# Reading a Protein Interface, One Change at a Time: A Minibinder for NusB

Target, transcription antitermination factor NusB from Phycisphaerae (possibly one domain of it): MKITRNTSRNALTVLYQLDCGATIDDPDLRSSLDHSDDDDRPAGIGEEGERQLGYDLACSIWMQQKEADENIAALTPEWPTHRQPIIDRNLLRMGWFEITTDRTPPKLAINEAVELAREYSTTQSSLFVNGVLDRIYHGDREAVSDELPTPNADVEG

Starting minibinder, 64 residues: MSEEKIKLLEAFAKYMRIFIRLKDRFSKEQKEYIFETNYLAFIDMYGAEGLITLEEFVEYFDSL

The predicted pose of the binder on its target:
């Protein structure tokens, strides 16, 4: 099943809320992606299928967010997760997830995260995101693999 | 609020886009977390300490 830019936009929207205290079982989390009549907010992003896929993707990412943050933090010792903008840290989580689970070709996953950083953050953020995810893809992901003493981590994904 | 402060805040509007879109869905506690987290990251990342206060940041983005 193909992940579109809108799927990724919707996933980022859900991750943002989870990162800010929403829980996965919150019924308002999924509905936040749909059309709403409760104010002057614009319509939801993309097609219904893209909203559902984005929601499912975000939940999958969030279930691994502690592992993602540990791996990312190892590469960013001077810029720990709690000091990163909410957008940037969730783009790193998304990119890490897609690269490590092989759901998306790594170069495409990196490009998607960078383009989202350009849309939702700053040029400096896009360079930061690119640098961290490139390191995950090229070398430090292999070093982290040496520390996987049990295959169950890959199965529970 | 000076014209230069407003231009800086507008440059970061993309940064707050998801907050702006979902504003009324966040609790008071969640809004405070979002404001404080993004403000501190903004100051730190862009060396903007002293250019904008947290109160000015909150006032601008909460008004949108």
């Amino acid at each position: 099943m193909k992940i579109t830019r809108n799927t990724s936009r919707n996933a980022l929207t859900v991750l943002y809320q989870l990162d800010c205290g929403a829980t996965i079982d919150d019924p308002d989390l999924r509905s936040s992606l749909d059309h709403s009549d409760d104010d002057d907010r614009p319509a939801g992003i993309g097609e219904e299928g893209e909203r559902q896929l984005g929601y499912d993707l975000a939940c999958s990412i969030w279930m691994q967010q502690k592992e993602a943050d540990e791996n990312i933090a190892a590469l960013t010792p001077e810029w720990p997760t709690h000091r990163q903008p909410i957008i940037d840290r969730n783009l790193l989580r998304m990119g890490w997830f897609e690269i490590t689970t092989d759901r998306t070709p790594p170069k495409l996953a990196i490009n998607e995260a960078v383009e989202l950083a350009r849309e939702y953050s700053t040029t400096q953020s896009s360079l930061f995101v690119n640098g961290v995810l490139d390191r995950i893809y090229h070398g430090d992901r292999e070093a982290v693999s040496d520390e996987l003493p049990t295959p169950n981590a890959d199965v529970e994904g | 609020m000076s014209e230069e402060k407003i231009k800086l805040l507008e440059a970061f509007a993309k940064y707050m886009r998801i907050f702006i879109r979902l504003k009324d869905r966040f609790s008071k506690e969640q809004k405070e977390y979002i404001f404080e987290t993004n403000y501190l990251a903004f100051i730190d990342m862009y060396g903007a300490e002293g250019l904008i206060t947290l109160e000015e940041f909150v006032e601008y983005f909460d008004s949108l």

NusB helps bacterial RNA polymerase read through ribosomal RNA genes. Here it is the surface to be bound. All structures and all verdicts on binding come from computation; nothing has been measured.

The binder lays two helices on the target. In helix 1, I18 sits over a patch formed by target L12, T13, Y16, I87 and Y120, while K14 and R17 reach the target stretch R118 to S121. Further along, R21 and D24 lie near target R41, and F26, in the loop after the helix, covers target Y16 and Q17. In helix 2, I34, T37 and N38 line target I86, D44 pairs with target R83, and M45 rests on target W79 and P85.

Each mutant below is compared with the parent, the best design so far. A mutant becomes the new parent only if its predicted affinity is higher. Before reading each outcome, try to guess it.

## 1. K14S/I18L/M45K

Three changes come together. In the parent, K14 hydrogen-bonds to the backbone of target R118 and lies along E119, Y120 and S121. I18 fills the L12/Y16/I87/Y120 patch, and M45 covers W79 and P85.

Predicted affinity decreases sharply, so the parent stays. S14 reaches only S121, L18 loses T13, and K45 gains a salt bridge with target D88 but leaves P85. Serine is probably too short to replace lysine's reach, though the trio cannot be separated.

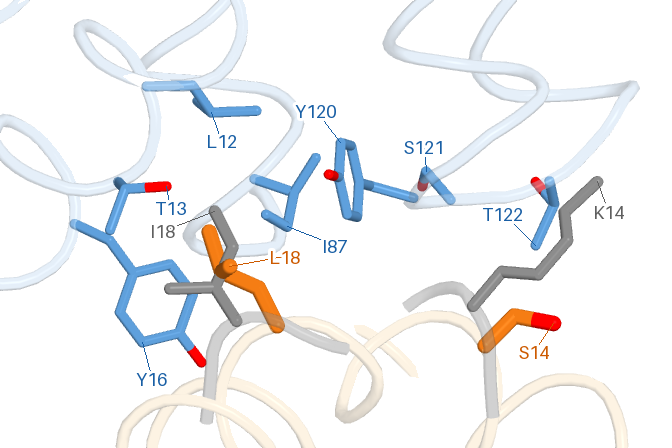
I18L and K14S near target L12, Y16, I87, Y120 and S121, with old side chains in gray, new ones in orange and target residues in blue. These views use one predicted model apiece and draw its polar contacts as dashes; a bond that most other predictions lack is treated as absent in the text.

## 2. Y15N/F19Y/Y46F

Y15 packs against target P85 and S121, and its backbone hydrogen-bonds with that of Y120. F19 grazes Y16, and Y46 leans on T122.

This mutant is expected to enhance affinity, and it becomes the parent with all three changes. N15 keeps the backbone link and adds a hydrogen bond to S121; Y19 packs more firmly on Y16; F46 spreads over P85, T122 and Q124. A polar side chain at 15 plausibly suits the serine, but no single change can claim the gain.

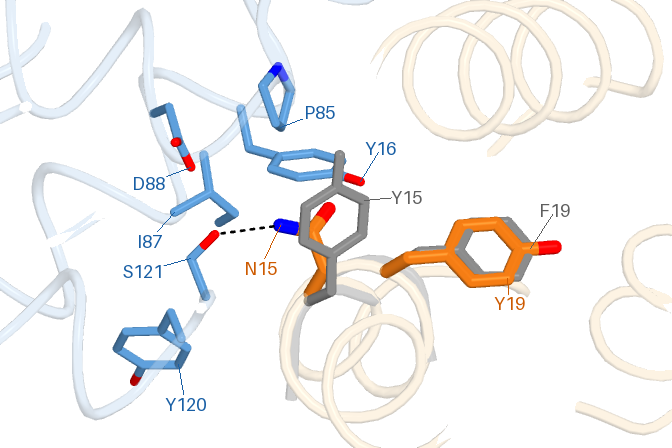
Y15N and F19Y, with target Y16, P85, I87, D88, Y120 and S121.

## 3. R25Y

R25, near the end of helix 1, hydrogen-bonds to the backbone of target D28 and packs on S32.

Predicted affinity is essentially unchanged, and the parent stays. Y25 gives up the hydrogen bond but rests on both D28 and S32. The broad aromatic ring may offset the lost polar contact.

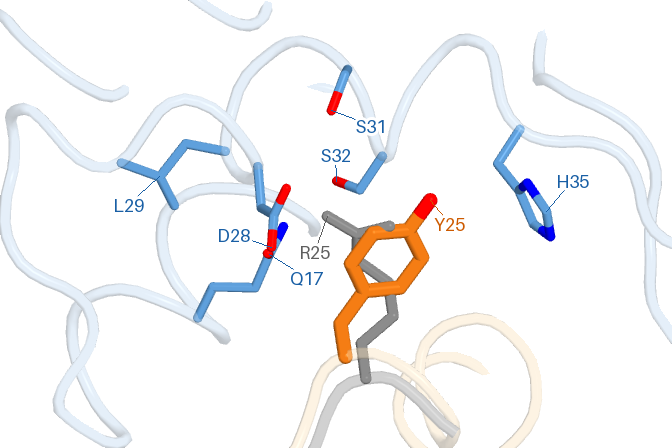
R25Y, with target D28, S31, S32 and H35 among the residues drawn.

## 4. L22N

L22 faces the target from helix 1, packing on T13, Q17 and A43.

The change is expected to reduce affinity, and L22 is kept. N22 makes only light contact with T13, Q17 and S32. Asparagine is smaller and more polar than leucine, so it likely fills this spot less well.

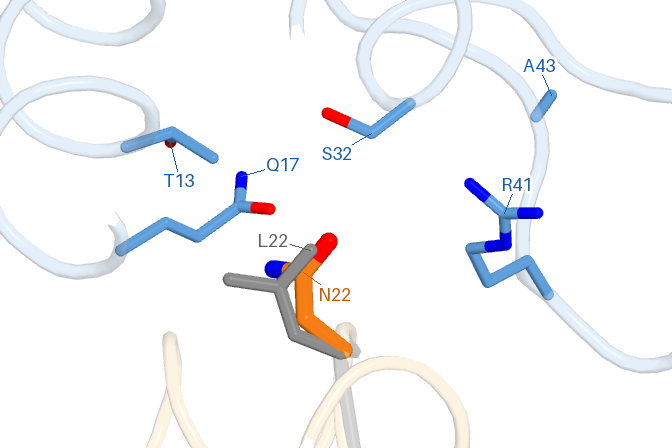
L22N, with target T13, Q17, S32, R41 and A43.

## 5. K14E

This mutant tests K14 alone. In the current parent, its side chain hydrogen-bonds to the backbone of both R118 and S121 on the target.

Predicted affinity decreases, and lysine remains. E14 only brushes E119, Y120 and S121, and both hydrogen bonds vanish. The reversed charge, now beside the acidic E119, is a likely reason.

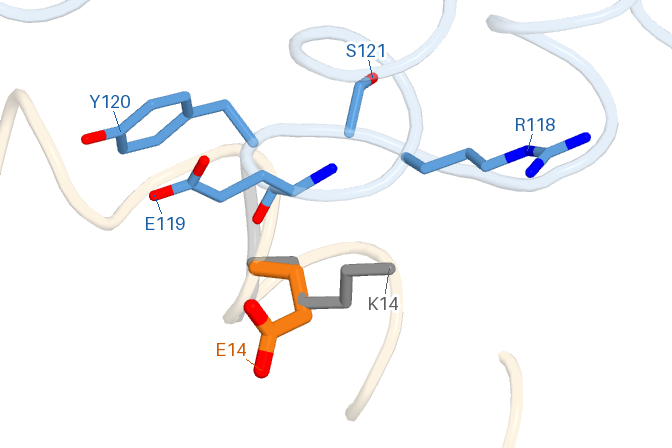
K14E, with target R118, E119, Y120 and S121.

## 6. K14L/F26Y/M45Y

K14 makes the hydrogen bonds just described. F26 covers target Y16 and Q17, and M45 packs on W79, Q84 and F128.

The combination is expected to reduce affinity strongly; none of it is carried forward. Y45 makes a broad set of contacts, including a hydrogen bond to D88, yet L14 loses its hydrogen bonds and Y26 shifts from Y16 and Q17 to C20. Leucine cannot form lysine's polar contacts, which may contribute, but the three effects remain tangled.

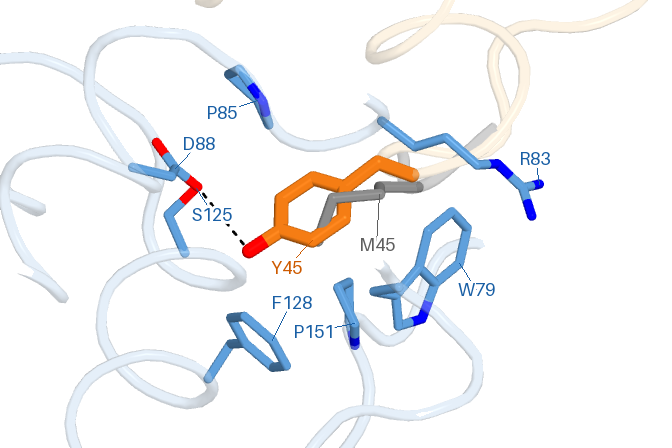
M45Y, with target W79, R83, P85, D88 and F128 among the residues drawn.

## 7. N15F

N15 arrived with the second mutant. Its side chain hydrogen-bonds to target S121, and its backbone pairs with Y120.

Predicted affinity drops steeply, so asparagine stays. F15 packs on P85, S121 and T122, but both hydrogen bonds are gone. The added nonpolar surface apparently does not repay the lost polar contacts.

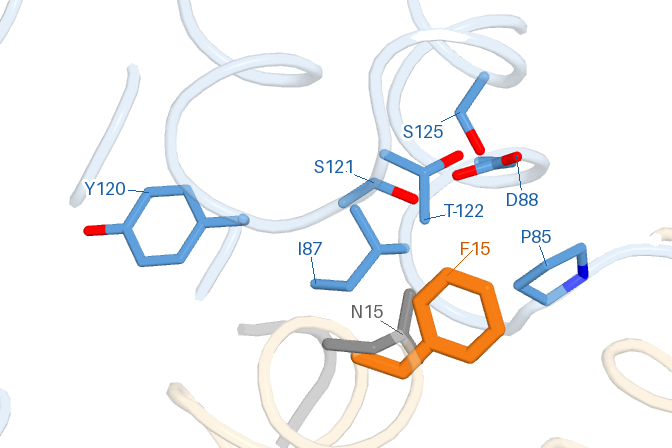
N15F, with target P85, I87, D88, Y120, S121 and T122 among the residues drawn.

## 8. M16L

M16 sits in helix 1 at the margin of the interface, with only a light touch on target Y16.

The mutant is predicted to bind less well, and the parent is unchanged. L16 touches Y16 just as lightly. Nearby, F46 leaves P85 while F42 and M45 move onto it. These contacts do not explain the loss.

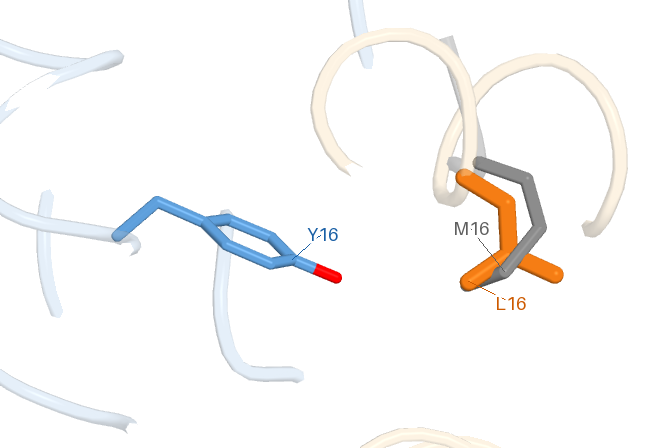
M16L beside target Y16.

## 9. N15L/F42N/D44E

N15 holds S121 and the Y120 backbone, F42 packs on T122, and D44 forms a salt bridge with target R83.

Predicted affinity decreases sharply, and all three changes are dropped. L15 packs on I87 and S121 and keeps the backbone link, but loses the side-chain hydrogen bond. N42 moves to P85, and E44 preserves the salt bridge. Leucine's inability to hydrogen-bond at 15 is a plausible factor; the shared result does not prove it.

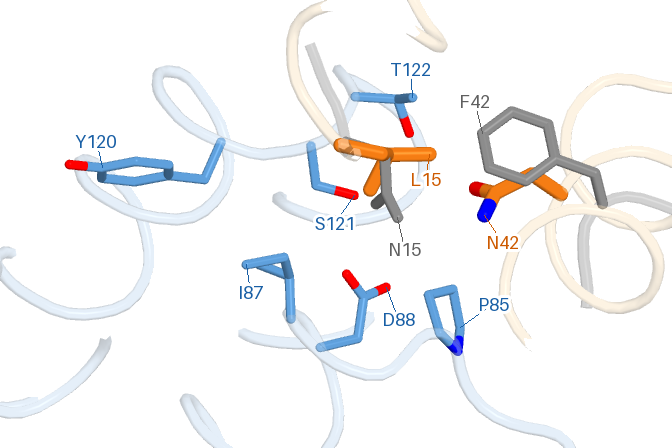
N15L and F42N, with target P85, I87, D88, Y120, S121 and T122.

## 10. I34E

I34 in helix 2 packs on target Y16, C20 and I86, so this change puts a charged side chain against a largely nonpolar patch.

Predicted affinity stays about level, and isoleucine is retained. E34 still packs on all three residues and adds a hydrogen bond to Y16. That polar partner may compensate for placing a charge here.

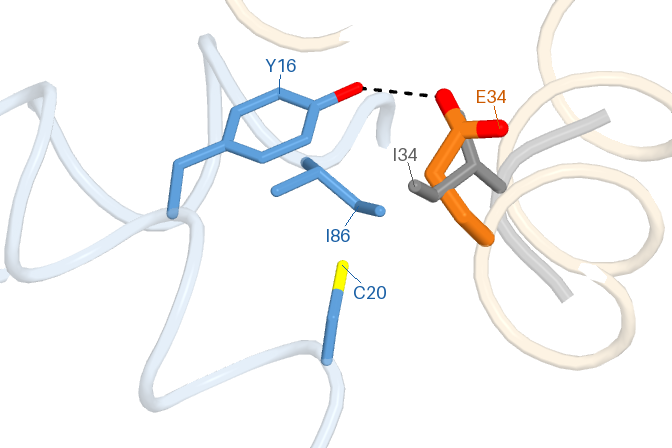
I34E, with target Y16, C20 and I86.

## 11. N38H

N38, one turn further along helix 2, packs on target I86 and hydrogen-bonds to its backbone.

The change is expected to reduce affinity, so N38 remains. H38 keeps both contacts and also packs on P85. On contacts alone it looks at least equal, so the loss is unexplained.

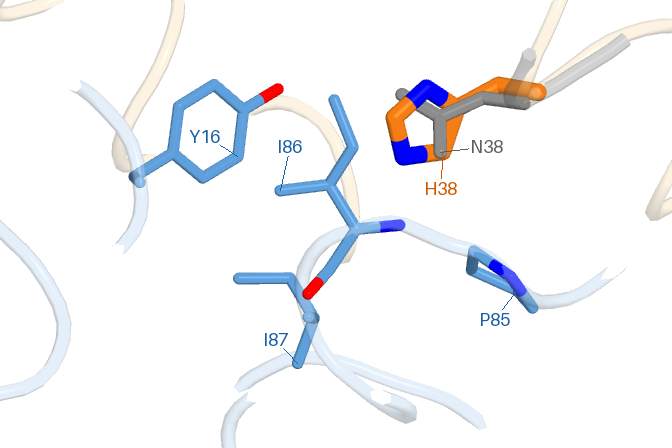
N38H, with target Y16, P85, I86 and I87.

## 12. F26I

F26, in the loop between the helices, packs on target Y16 and Q17.

Predicted affinity decreases, and the phenylalanine is kept. I26 has no lasting contact with the target, and R25 loses its hydrogen bond to the D28 backbone. Isoleucine lacks the aromatic ring that covers Y16, a likely part of the cost.

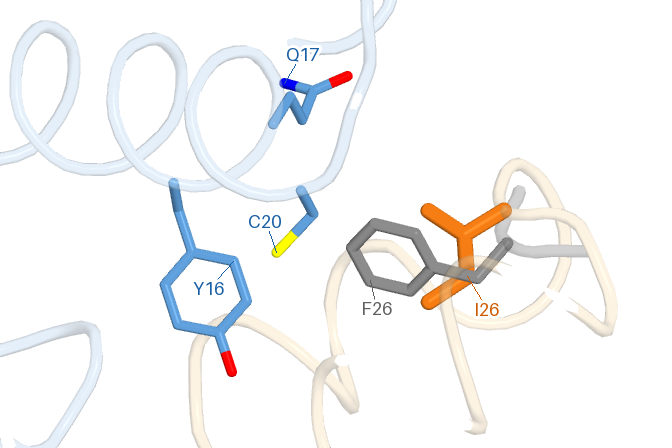
F26I, with target Y16, Q17 and C20.

## 13. G47N

G47 lies in the loop after helix 2 and has no steady contact with the target.

This mutant is expected to enhance affinity. It becomes the parent, now carrying Y15N/F19Y/Y46F and G47N. N47 makes no steady contact either. Elsewhere, F12 now packs on P85 and N15 on I87, while M45 leaves F128 and L22 leaves T13. The change acts alone, so the gain belongs to it, but the contacts do not show how it arises.

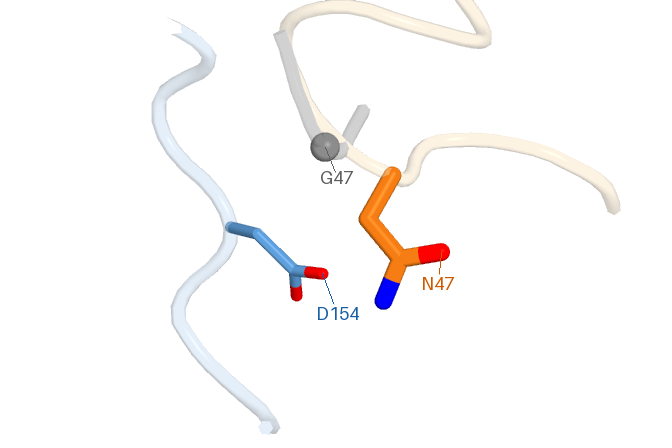
G47N, with target D154.

## 14. E36R/D44E/F46M

E36 has no steady target contact, D44 pairs with target R83, and F46 skims T122, Q124 and A153.

Predicted affinity barely moves, and the parent stays. R36 remains without a partner, E44 keeps the salt bridge, and M46 still grazes T122. Since aspartate and glutamate carry the same charge, the surviving salt bridge is unsurprising.

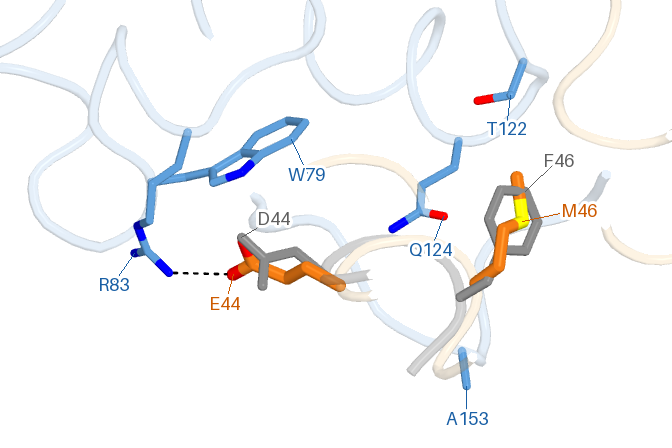
D44E and F46M, with target W79, R83, T122, Q124 and A153.

## 15. L64M

L64 is the binder's last residue, lightly touching target R41.

The mutant is predicted to bind about as well as the parent, which is kept. M64 has no steady target contact. So little is lost that a flat result is reasonable.

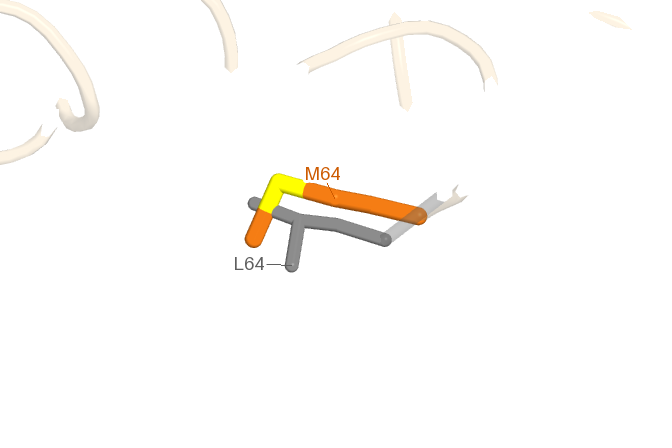
L64M, with no target residue close enough to be drawn.

## 16. Y19F

This change restores the starting residue at position 19. In the current parent, Y19 only skims target Y16.

There is no clear shift in predicted affinity, and Y19 stays. F19 skims Y16 in the same way. Both side chains are aromatic and of similar size, so either probably serves here.

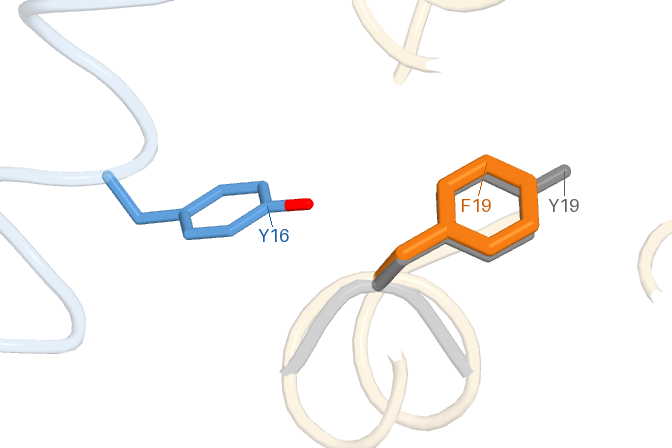
Y19F beside target Y16.

## 17. F12Q

F12, near the beginning of the contacting part of helix 1, packs on target P85.

Predicted affinity falls heavily, and F12 is retained. Q12 leaves P85 and lightly touches T122, while N15 loses its hydrogen bond to D88. Glutamine is polar and has no ring to set against the proline, a likely reason for the loss.

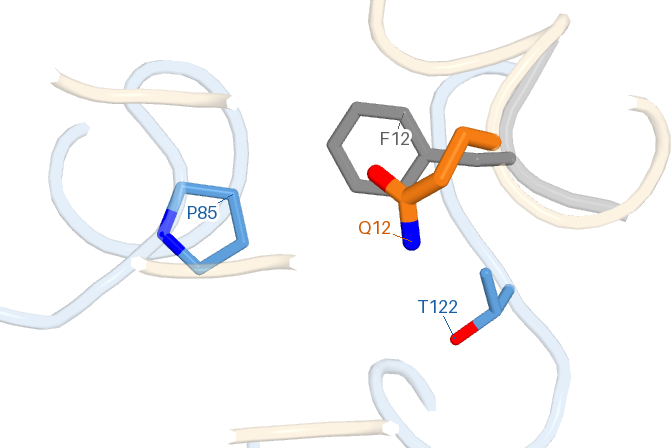
F12Q, with target P85 and T122.

## 18. K23R/N38H/A41L

K23 sits close to target R41, a like charge. N38 hydrogen-bonds to Y16 and to the I86 backbone, and the small A41 packs on Q84 and P85.

The set is expected to reduce affinity, and the parent holds. R23 has no steady contact, H38 loses the bond to the I86 backbone, and L41 keeps P85 but not Q84. F12 and N15 also lose contacts. The larger leucine may disturb the fit, though the changes cannot be told apart.

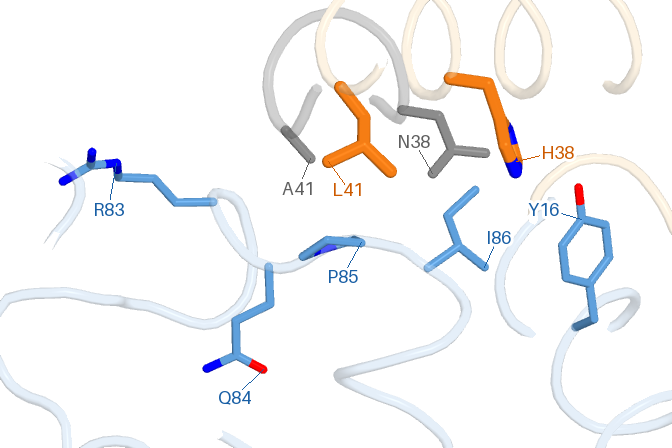
N38H and A41L, with target Y16, R83, Q84, P85 and I86.

## 19. F12Y/N15D/F46H

F12 packs on P85, N15 hydrogen-bonds to D88 and S121 and packs on I87, and F46 brushes T122, Q124 and A153.

Predicted affinity decreases, and the parent is kept. Y12 only grazes P85, H46 has no steady contact, and D15 holds S121 but now faces D88. Two negative charges in proximity probably disfavor aspartate, but the three changes share the result.

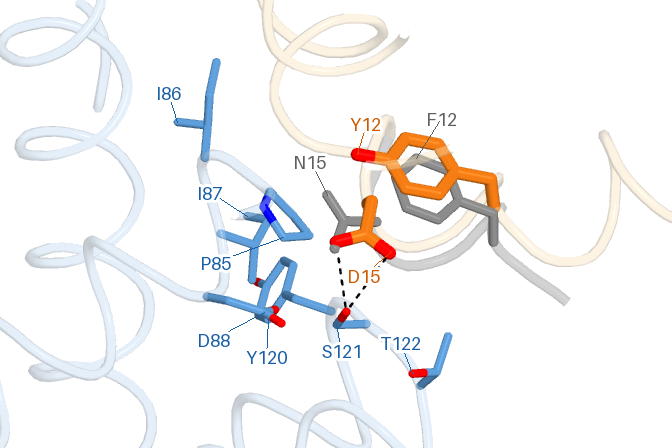
N15D and F12Y, with target P85, I87, D88, Y120 and S121 among the residues drawn.

## The final design

The best design carries Y15N/F19Y/Y46F and G47N, and its predicted affinity is far higher than that of the start.

Final design: MSEEKIKLLEAFAKNMRIYIRLKDRFSKEQKEYIFETNYLAFIDMFNAEGLITLEEFVEYFDSL

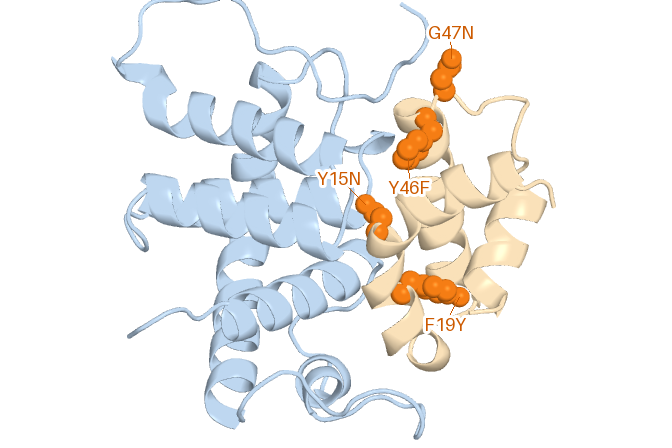
The whole final complex, with the target in pale blue, the binder in pale orange and the side chains that differ from the start as orange spheres.

## What this target wants from a binder

The predictions favor a polar anchor at each end of the contacting stretch 12 to 15, matched to its neighbors: an aromatic F12 against target P85, lysine at 14 and asparagine at 15. Of these, F12Q and K14E are clear losses on their own. K14 needs length and a positive charge to reach the R118 backbone. At 15, a neutral hydrogen-bonding side chain suits S121 and D88; phenylalanine alone is strongly disfavored, while leucine and aspartate appear only in losing combinations.

Nonpolar bulk is favored at L22, and an aromatic ring at F26, over target Y16 and Q17. I18 fills the central patch, but its one substitution came in a group, so its share is unknown. In helix 2, N38 is preferred to histidine for reasons the contacts leave open. An acid at 44 can pair with R83, and both aspartate and glutamate maintain that bridge. M45 has been replaced only within losing groups, so its own value is unsettled.

Some positions are forgiving: 19 accepts tyrosine or phenylalanine, 25 arginine or tyrosine, 34 isoleucine or glutamate, and 64 leucine or methionine. Others matter without an evident contact, as M16L and G47N show.

What to avoid, on these predictions, is a short or acidic residue at 14, a bulky nonpolar one at 15, and the loss of the ring at 12 or 26. New contacts alone are a poor guide: N15F gains packing and still falls far behind.